User: The target is the cyclophilin TM1367-like domain-containing protein from Thermofilum, possibly just one domain of it. Its site is built mostly from strands and loops, with a few helical residues.

Target sequence: MIARVGKISRLDYARVARIALEAEWGEVEVEIPERVLREAGLALSEGDSVNVEVAKEAGSLDEWDVVMGGEVYLKASNPFRVYASLGGLQLVLKSERDYERFQVGEKVYVKLRKTR

Starting minibinder, 87 residues: HKRKIEAEPPEEFRIAYLLFSLIRRIIEEEPEREERIEFLREFMANFLGIEDPTDEEIEEFYEKNKKLVKKLIKKGFYFGGDITINN

Backbone model:
Amino acid sequence: MIARVGKISRLDYARVARIALEAEWGEVEVEIPERVLREAGLALSEGDSVNVEVAKEAGSLDEWDVVMGGEVYLKASNPFRVYASLGGLQLVLKSERDYERFQVGEKVYVKLRKTR
Amino acid sequence: HKRKIEAEPPEEFRIAYLLFSLIRRIIEEEPEREERIEFLREFMANFLGIEDPTDEEIEEFYEKNKKLVKKLIKKGFYFGGDITINN
Repeated sequence: MIARVGKISRLDYARVARIALEAEWGEVEVEIPERVLREAGLALSEGDSVNVEVAKEAGSLDEWDVVMGGEVYLKASNPFRVYASLGGLQLVLKSERDYERFQVGEKVYVKLRKTR
Repeated sequence: HKRKIEAEPPEEFRIAYLLFSLIRRIIEEEPEREERIEFLREFMANFLGIEDPTDEEIEEFYEKNKKLVKKLIKKGFYFGGDITINN
């Protein structure tokens, strides 16, 4: 699914990019080490397009440039949010769709691929 | 050539990483006291098996872990060490 790259911020002391991905169903906020982006050849700037998938299973890794797995630790409403930890990095799903899909304790995977 | 990165914690550190993520999120978002307590109560029940803690117990839990997380962040501990790369 195509998303537009929104705000990018940097956690300077950790060299981690925090990236807002704006998809049709909602927003996906993900923290990705700058090294991972560089090694994957995934140079993202605000306004870029990127393919994003949020899934319950890792699936085939061959189709994706970055796959990060983690676990849901919190859900909240008003607004609808799902919080997950990717080994300490944050994934936040901001949509009613994802709120309804995921339960606390479930595995979650975020997958990114360059657009072509 | 594709690069695939998978960031899954070692099982023995799973709860610690979840807690680190929660506390860091609360520090950053600075939710109102009632929402902070609700987040922590749910975490303590779901992942630590602690049911019906008092608000005071929850705040003490938060303050202890807040100090620890801030210290870890200052040391550059932001994600669970090395990232495992899978094909």

How do they fit together?

Reply: The binder's first helix lies against target Y73, S85 and the G87–G88 loop, while its second helix reaches target L74 and V104. Its two strands meet target P33, V36, L61 and D62. Every structure here, and every gain, loss or tie, is a computed estimate rather than a measurement. Each mutant is built on the best design so far and compared with it.

User: What happens with R3→P in the binder's first strand and L18→F in its first helix?

Reply: Predicted affinity is lower. F18 keeps leucine's contacts with target E71 and Y73 and adds target S85, against which binder S21 stops packing. Position 3 makes only glancing contact either way. The ring may crowd S21, or proline may disturb the strand.

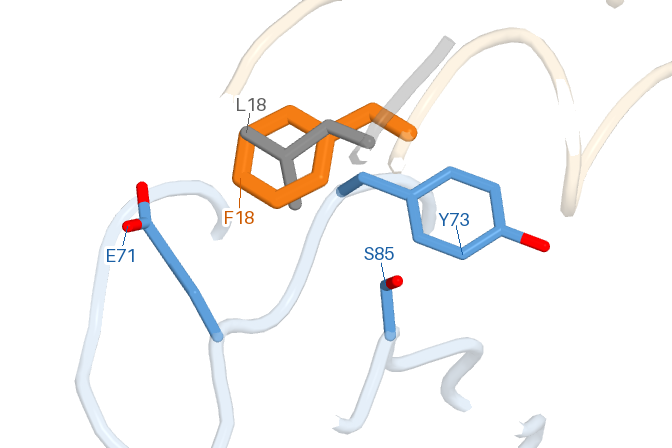
L18→F beside target E71, Y73 and S85, with the old side chain gray, the new one orange and target residues blue. Only one of the repeated predictions is pictured each time, with dashes for its possible hydrogen bonds; the description keeps to bonds found in a majority of the models.

User: What about E28→K in the first helix?

Reply: It is predicted to be tolerated, and the starting design stays. A salt bridge with target R18 gives way to packing against that arginine, despite the like charges. This suggests the bridge is dispensable.

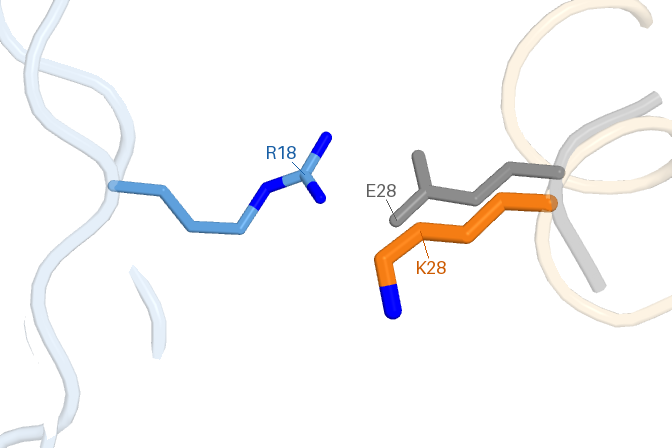
E28→K beside target R18.

User: And N46→K in the second helix?

Reply: This mutant comes out ahead in the prediction, so K46 is carried forward. Both side chains rest on target V104, leaving no obvious local explanation. Elsewhere, binder Y78 gains contact with target V16, and binder N86 forms a hydrogen bond to the backbone of target D62.

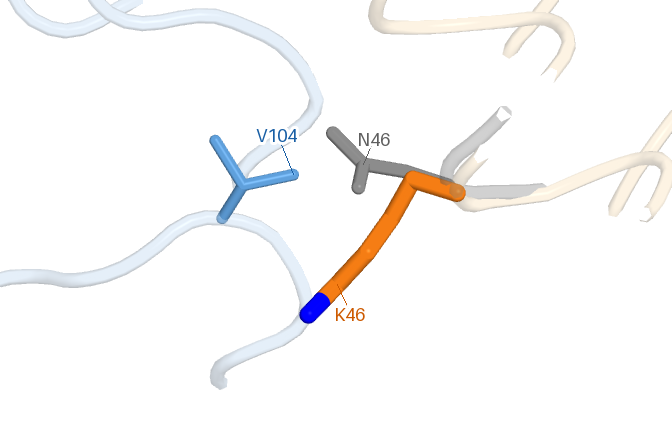
N46→K beside target V104.

User: How do F47→Y, G80→S, G81→N and I83→F fare together?

Reply: They are predicted to be damaging. In the second helix, Y47 adds hydrogen bonds to target E71 and the backbone of V72 and G105. In the second strand, F83 keeps target P33 but exchanges V36 and M68 for L89. In the preceding loop, S80 bonds to target G87 through its backbone, while N81 has no lasting contact. A poorer strand fit or lost glycine flexibility may outweigh the new bonds.

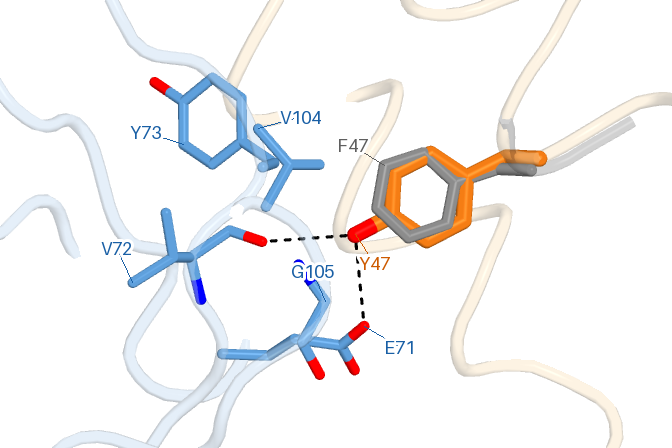
F47→Y among target E71, V72, Y73, V104 and G105.

User: What of E6→L, K46→N, E51→K and K71→E?

Reply: Predicted affinity is about the same, and none is kept. The binder shifts, and first-strand position 6 trades a salt bridge with target R35 for hydrophobic contact with target V67. N46 only grazes target V104, and positions 51 and 71 stay off the interface. The other changes may offset the loss of K46.

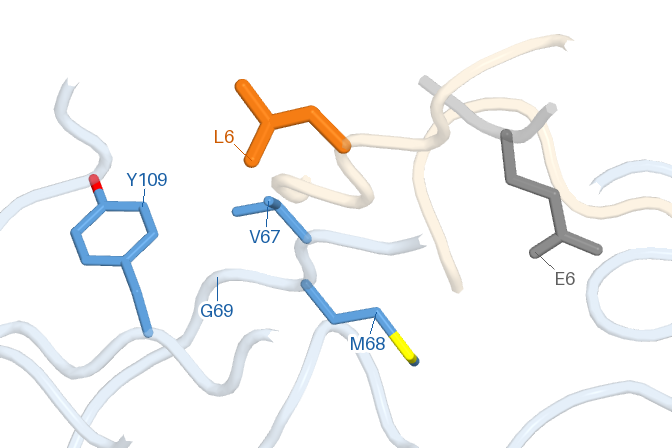
E6→L near target V67, M68, G69 and Y109, with the old binder laid onto the new pose.

User: And E29→Q in the first helix with F39→M in the second?

Reply: Predicted affinity is higher, making this the best design so far. Q29 retains the hydrogen bond to target Y83 without carrying a charge. M39 still touches target L74 but lets go of A76, and binder G80 gains a backbone bond with target G87. Flexible methionine might help the binder settle, though neither change can be credited alone.

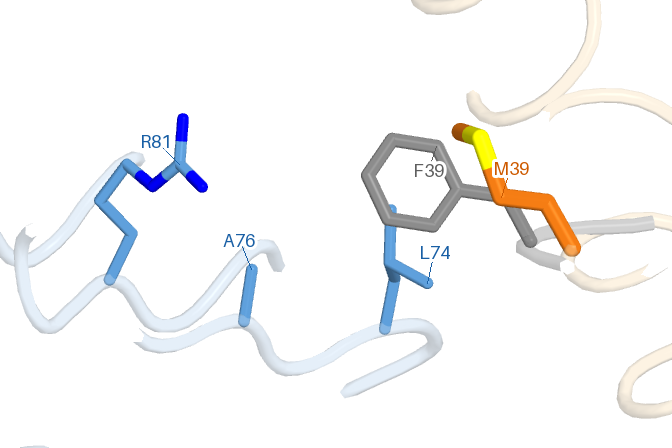
F39→M near target L74, A76 and R81.

User: What do K2→R, F20→V, E28→L and F79→D do?

Reply: The mutant comes out behind in the prediction. R2 preserves the first strand's salt bridge with target D62, whereas L28 gives up the one with target R18. Binder F20 in the first helix and F79 in a loop both lean on target G88, and neither replacement holds that contact. Large rings plausibly suit the backbone that glycine leaves exposed.

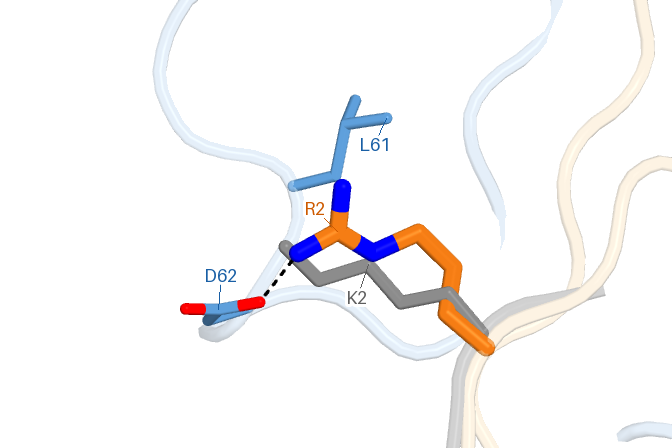
K2→R beside target L61 and D62.

User: Does E42→Q in the second helix matter?

Reply: It is essentially neutral in the prediction and is not adopted. Neither side chain steadily touches the target, which may explain why removing the charge does little.

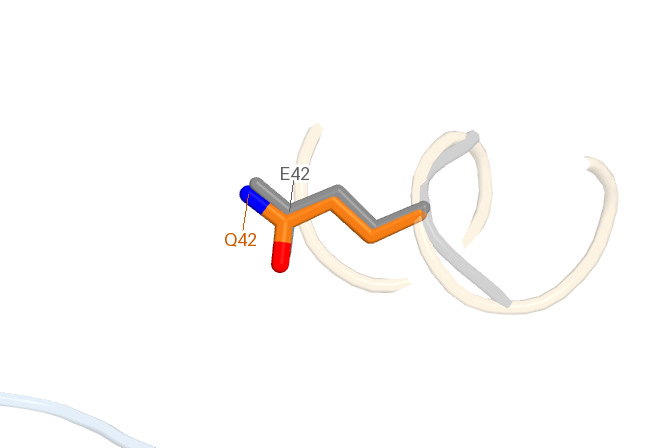
E42→Q, with no target residue close enough to draw.

User: How about E8→P, in the loop after the first strand?

Reply: Predicted affinity hardly moves, so E8 stays. Glutamate only brushes target K107 here, and proline has no regular partner. Binder K2 loses its contacts while binder Y78 gains target P33 and L89, possibly an even trade.

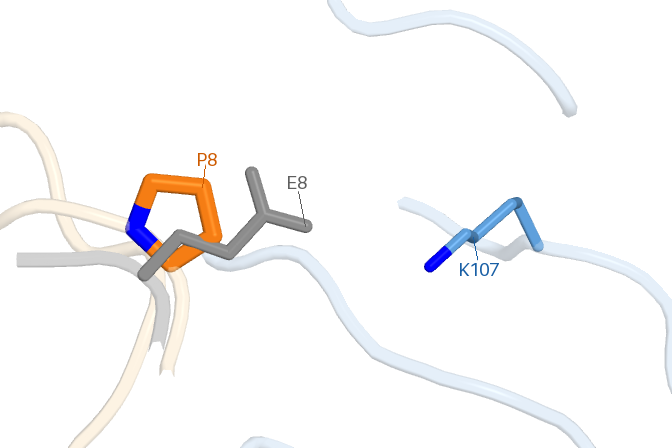
E8→P near target K107.

User: What follows from K2→R, L22→E, F79→V and I83→P?

Reply: Predicted affinity is much lower, and the binder moves. P83 loses isoleucine's packing with target P33, V36 and M68, R2 disengages, and V79 only skims the target's G88 loop. In the first helix, E22 puts a charge where leucine met target Y73. Proline lacks a backbone NH and suits strands poorly, making it one likely contributor.

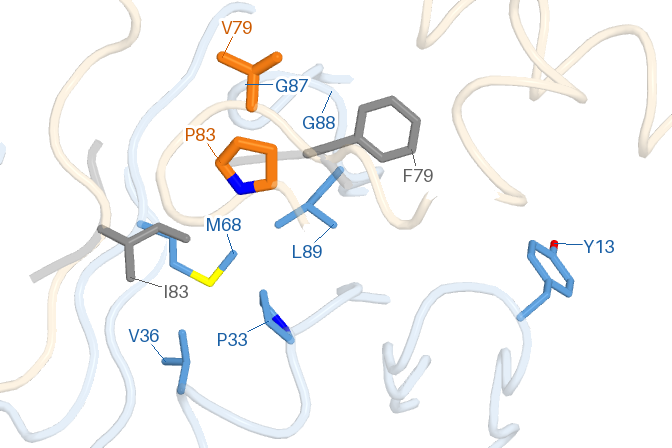
F79→V and I83→P near target P33, V36, M68 and G88.

User: And L18→F, R24→L, E28→F and I85→P?

Reply: These are predicted to be severely damaging. No reliable pose emerges, so only the old contacts offer clues. In the first helix, R24 forms a salt bridge with target E31 and hydrogen bonds to target Y13 and G88, which a leucine side chain cannot do. Also replaced are the partners of target E71 and R18, and second-strand I85, which lies against target E39 and A40.

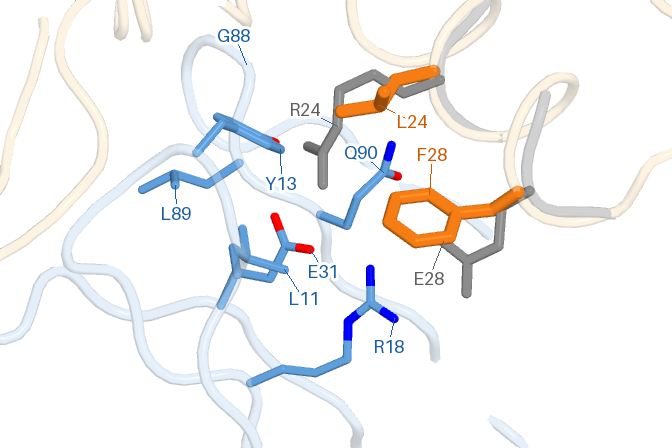
R24→L and E28→F laid onto the earlier design's pose, near target Y13, R18, E31 and G88.

User: What about E8→H, L18→I, I83→A and T84→K?

Reply: This combination falls behind in the prediction. In a shifted pose, H8 reaches target Y109 and I18 adds target Y73. However, A83 leaves the hydrophobic patch that isoleucine covers, and K84 loses threonine's contact with target L61 and its backbone pairing with target V67. A loosened second strand seems the likeliest cost.

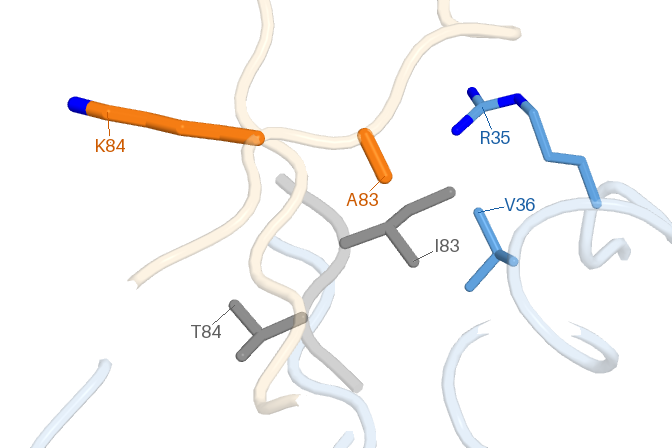
I83→A and T84→K near target R35 and V36, with the old binder laid onto the new pose.

User: How does the mutant with S21→D, R25→E, L68→I and I85→V compare?

Reply: Its predicted affinity is far lower, although many contacts survive. In the first helix, D21 still bonds to target S85 but loses serine's bond to the backbone of target G88, while E25 keeps target Y83 and Q90. V85 adds target V36, and third-helix position 68 remains out of contact. Burying a carboxylate at 21 may be costly, but that change is not isolated.

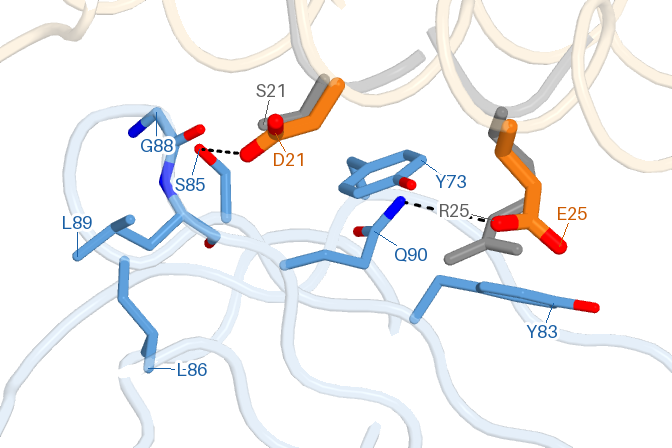
S21→D and R25→E among target Y73, Y83, S85, G88 and Q90.

User: And R25→L, M39→R, I73→E and N86→I?

Reply: The prediction puts this mutant far behind, with no dependable pose. Beforehand, M39 and third-helix I73 rest on target L74 and Y13 respectively, R25 bonds to target Q90, and second-strand N86 bonds to the backbone of target L61, D62 and W64. Adding charge at the packing positions and removing polar groups from the others could both hurt.

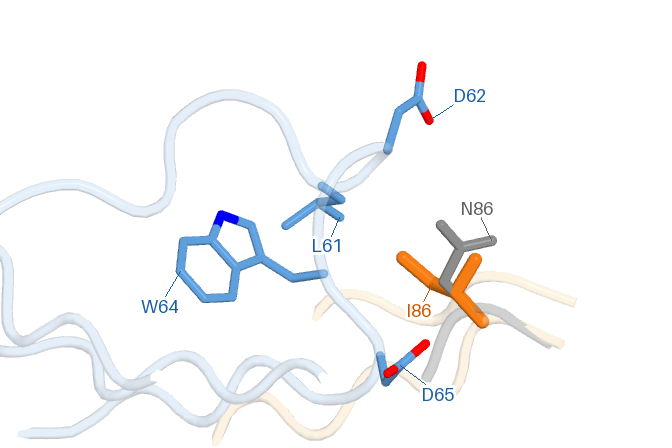
N86→I near target L61, D62, W64 and D65.

User: What happens with K2→V, I5→V, Y17→L and E42→Q?

Reply: The set is predicted to be advantageous, and all four are carried forward. V2 touches target L61 and D62 without lysine's salt bridge. In the first helix, L17 keeps tyrosine's backbone bond to target S85 and its contact with target G87. V5 remains marginal and Q42 out of contact. Valine's preference for strands might help at 2 and 5, but the contacts do not explain the gain.

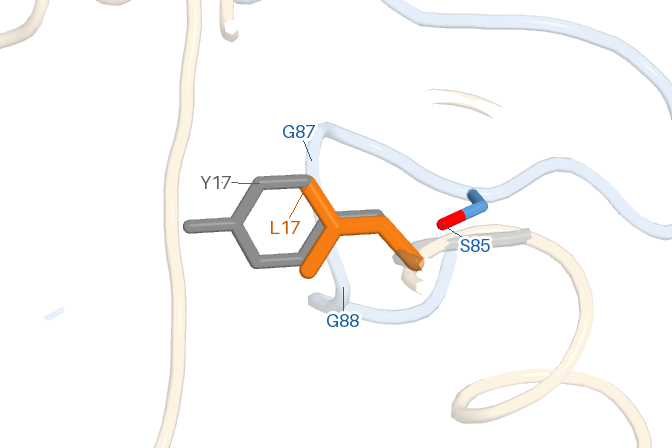
Y17→L beside target S85, G87 and G88.

User: What does Q29→Y do?

Reply: It lowers predicted affinity. Glutamine's hydrogen bond to target Y83 disappears, and tyrosine finds no stable contact instead. The rigid ring probably cannot place its polar group where glutamine or glutamate can.

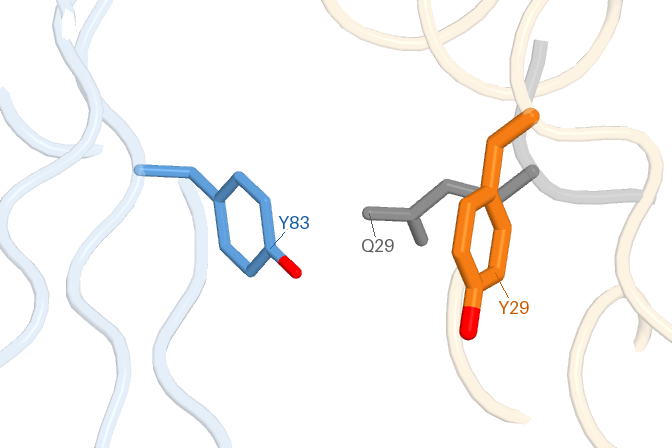
Q29→Y near target Y83.

User: And S21→N?

Reply: The change is predicted to be damaging. N21 keeps the hydrogen bond to target S85 but bonds to the backbone of target G87 and L89 in place of G88. Neighbouring binder F20 also loses contact with target G88. As with aspartate, the larger side chain may fit this spot less well than serine.

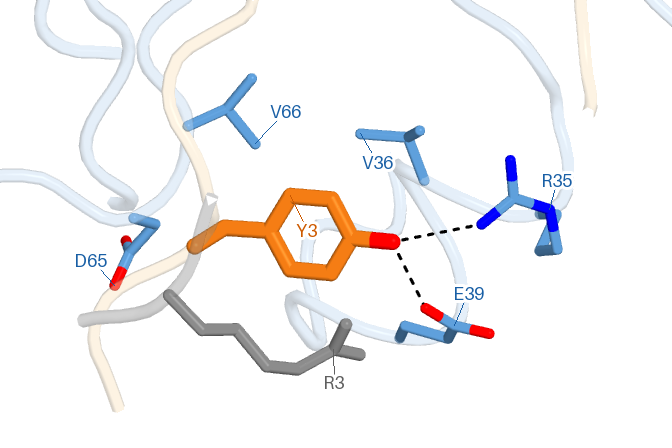
S21→N

User: That skips a mutant, which belongs between Q29→Y and S21→N and starts from the same design: R3→Y, M39→Y, G76→V and G81→N. How does it fare?

Reply: It comes out far behind in the prediction, with the binder repositioned. Y3 replaces a salt bridge to target E39 with a hydrogen bond and adds target V36 and D65, while Y39 still meets target L74. In the loop, V76 has no lasting contact and N81 loses glycine's backbone bond with target L86. Both mutants containing G81→N fall behind, hinting that this loop needs glycine. Neither this mutant nor S21→N is kept.

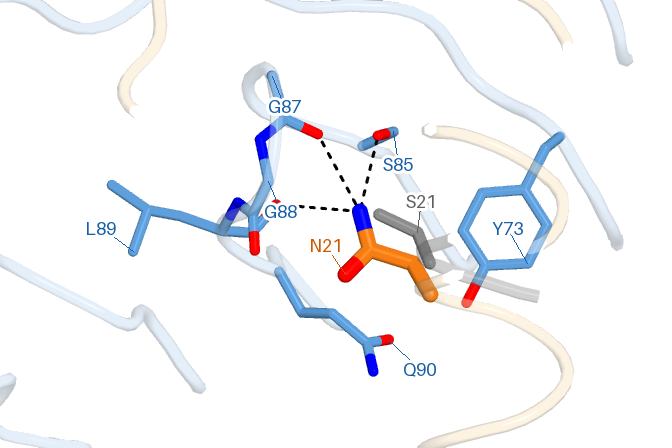
S21→N among target Y73, S85, G87, G88, L89 and Q90.

User: Which design is best overall?

Reply: It carries K2→V, I5→V, Y17→L, E29→Q, F39→M, E42→Q and N46→K. Its predicted affinity is much higher than the starting design's, and its interface is modelled with confidence.

Final sequence: HVRKVEAEPPEEFRIALLLFSLIRRIIEQEPEREERIEMLRQFMAKFLGIEDPTDEEIEEFYEKNKKLVKKLIKKGFYFGGDITINN

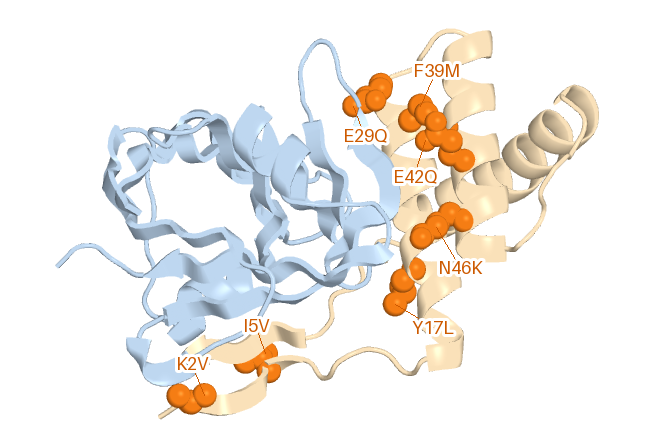
The final complex, with the target pale blue, the binder pale orange and side chains that differ from the start as orange spheres.

User: What does this target want from a binder?

Reply: Along the first helix, the predictions favor a small serine at 21 against target S85 and G88, flanked by hydrophobic F20 and L22. They also favor R24 facing target E31, R25 bonding to target Q90, and a flexible polar residue at 29 for target Y83. In the second helix, they favor M39 on target L74, with K46 and F47 on target V104.

The other modelled anchor is the second strand, whose backbone pairs with target D65, V67 and G69. Here the predictions favor I83 on the hydrophobic patch, T84, I85 and N86, with glycines at 80 and 81 leading in.

Single changes argue against asparagine at 21 and tyrosine at 29. Combined changes argue, less directly, against proline in the second strand, acidic residues at 21, 22 and 25, and charges at hydrophobic contacts.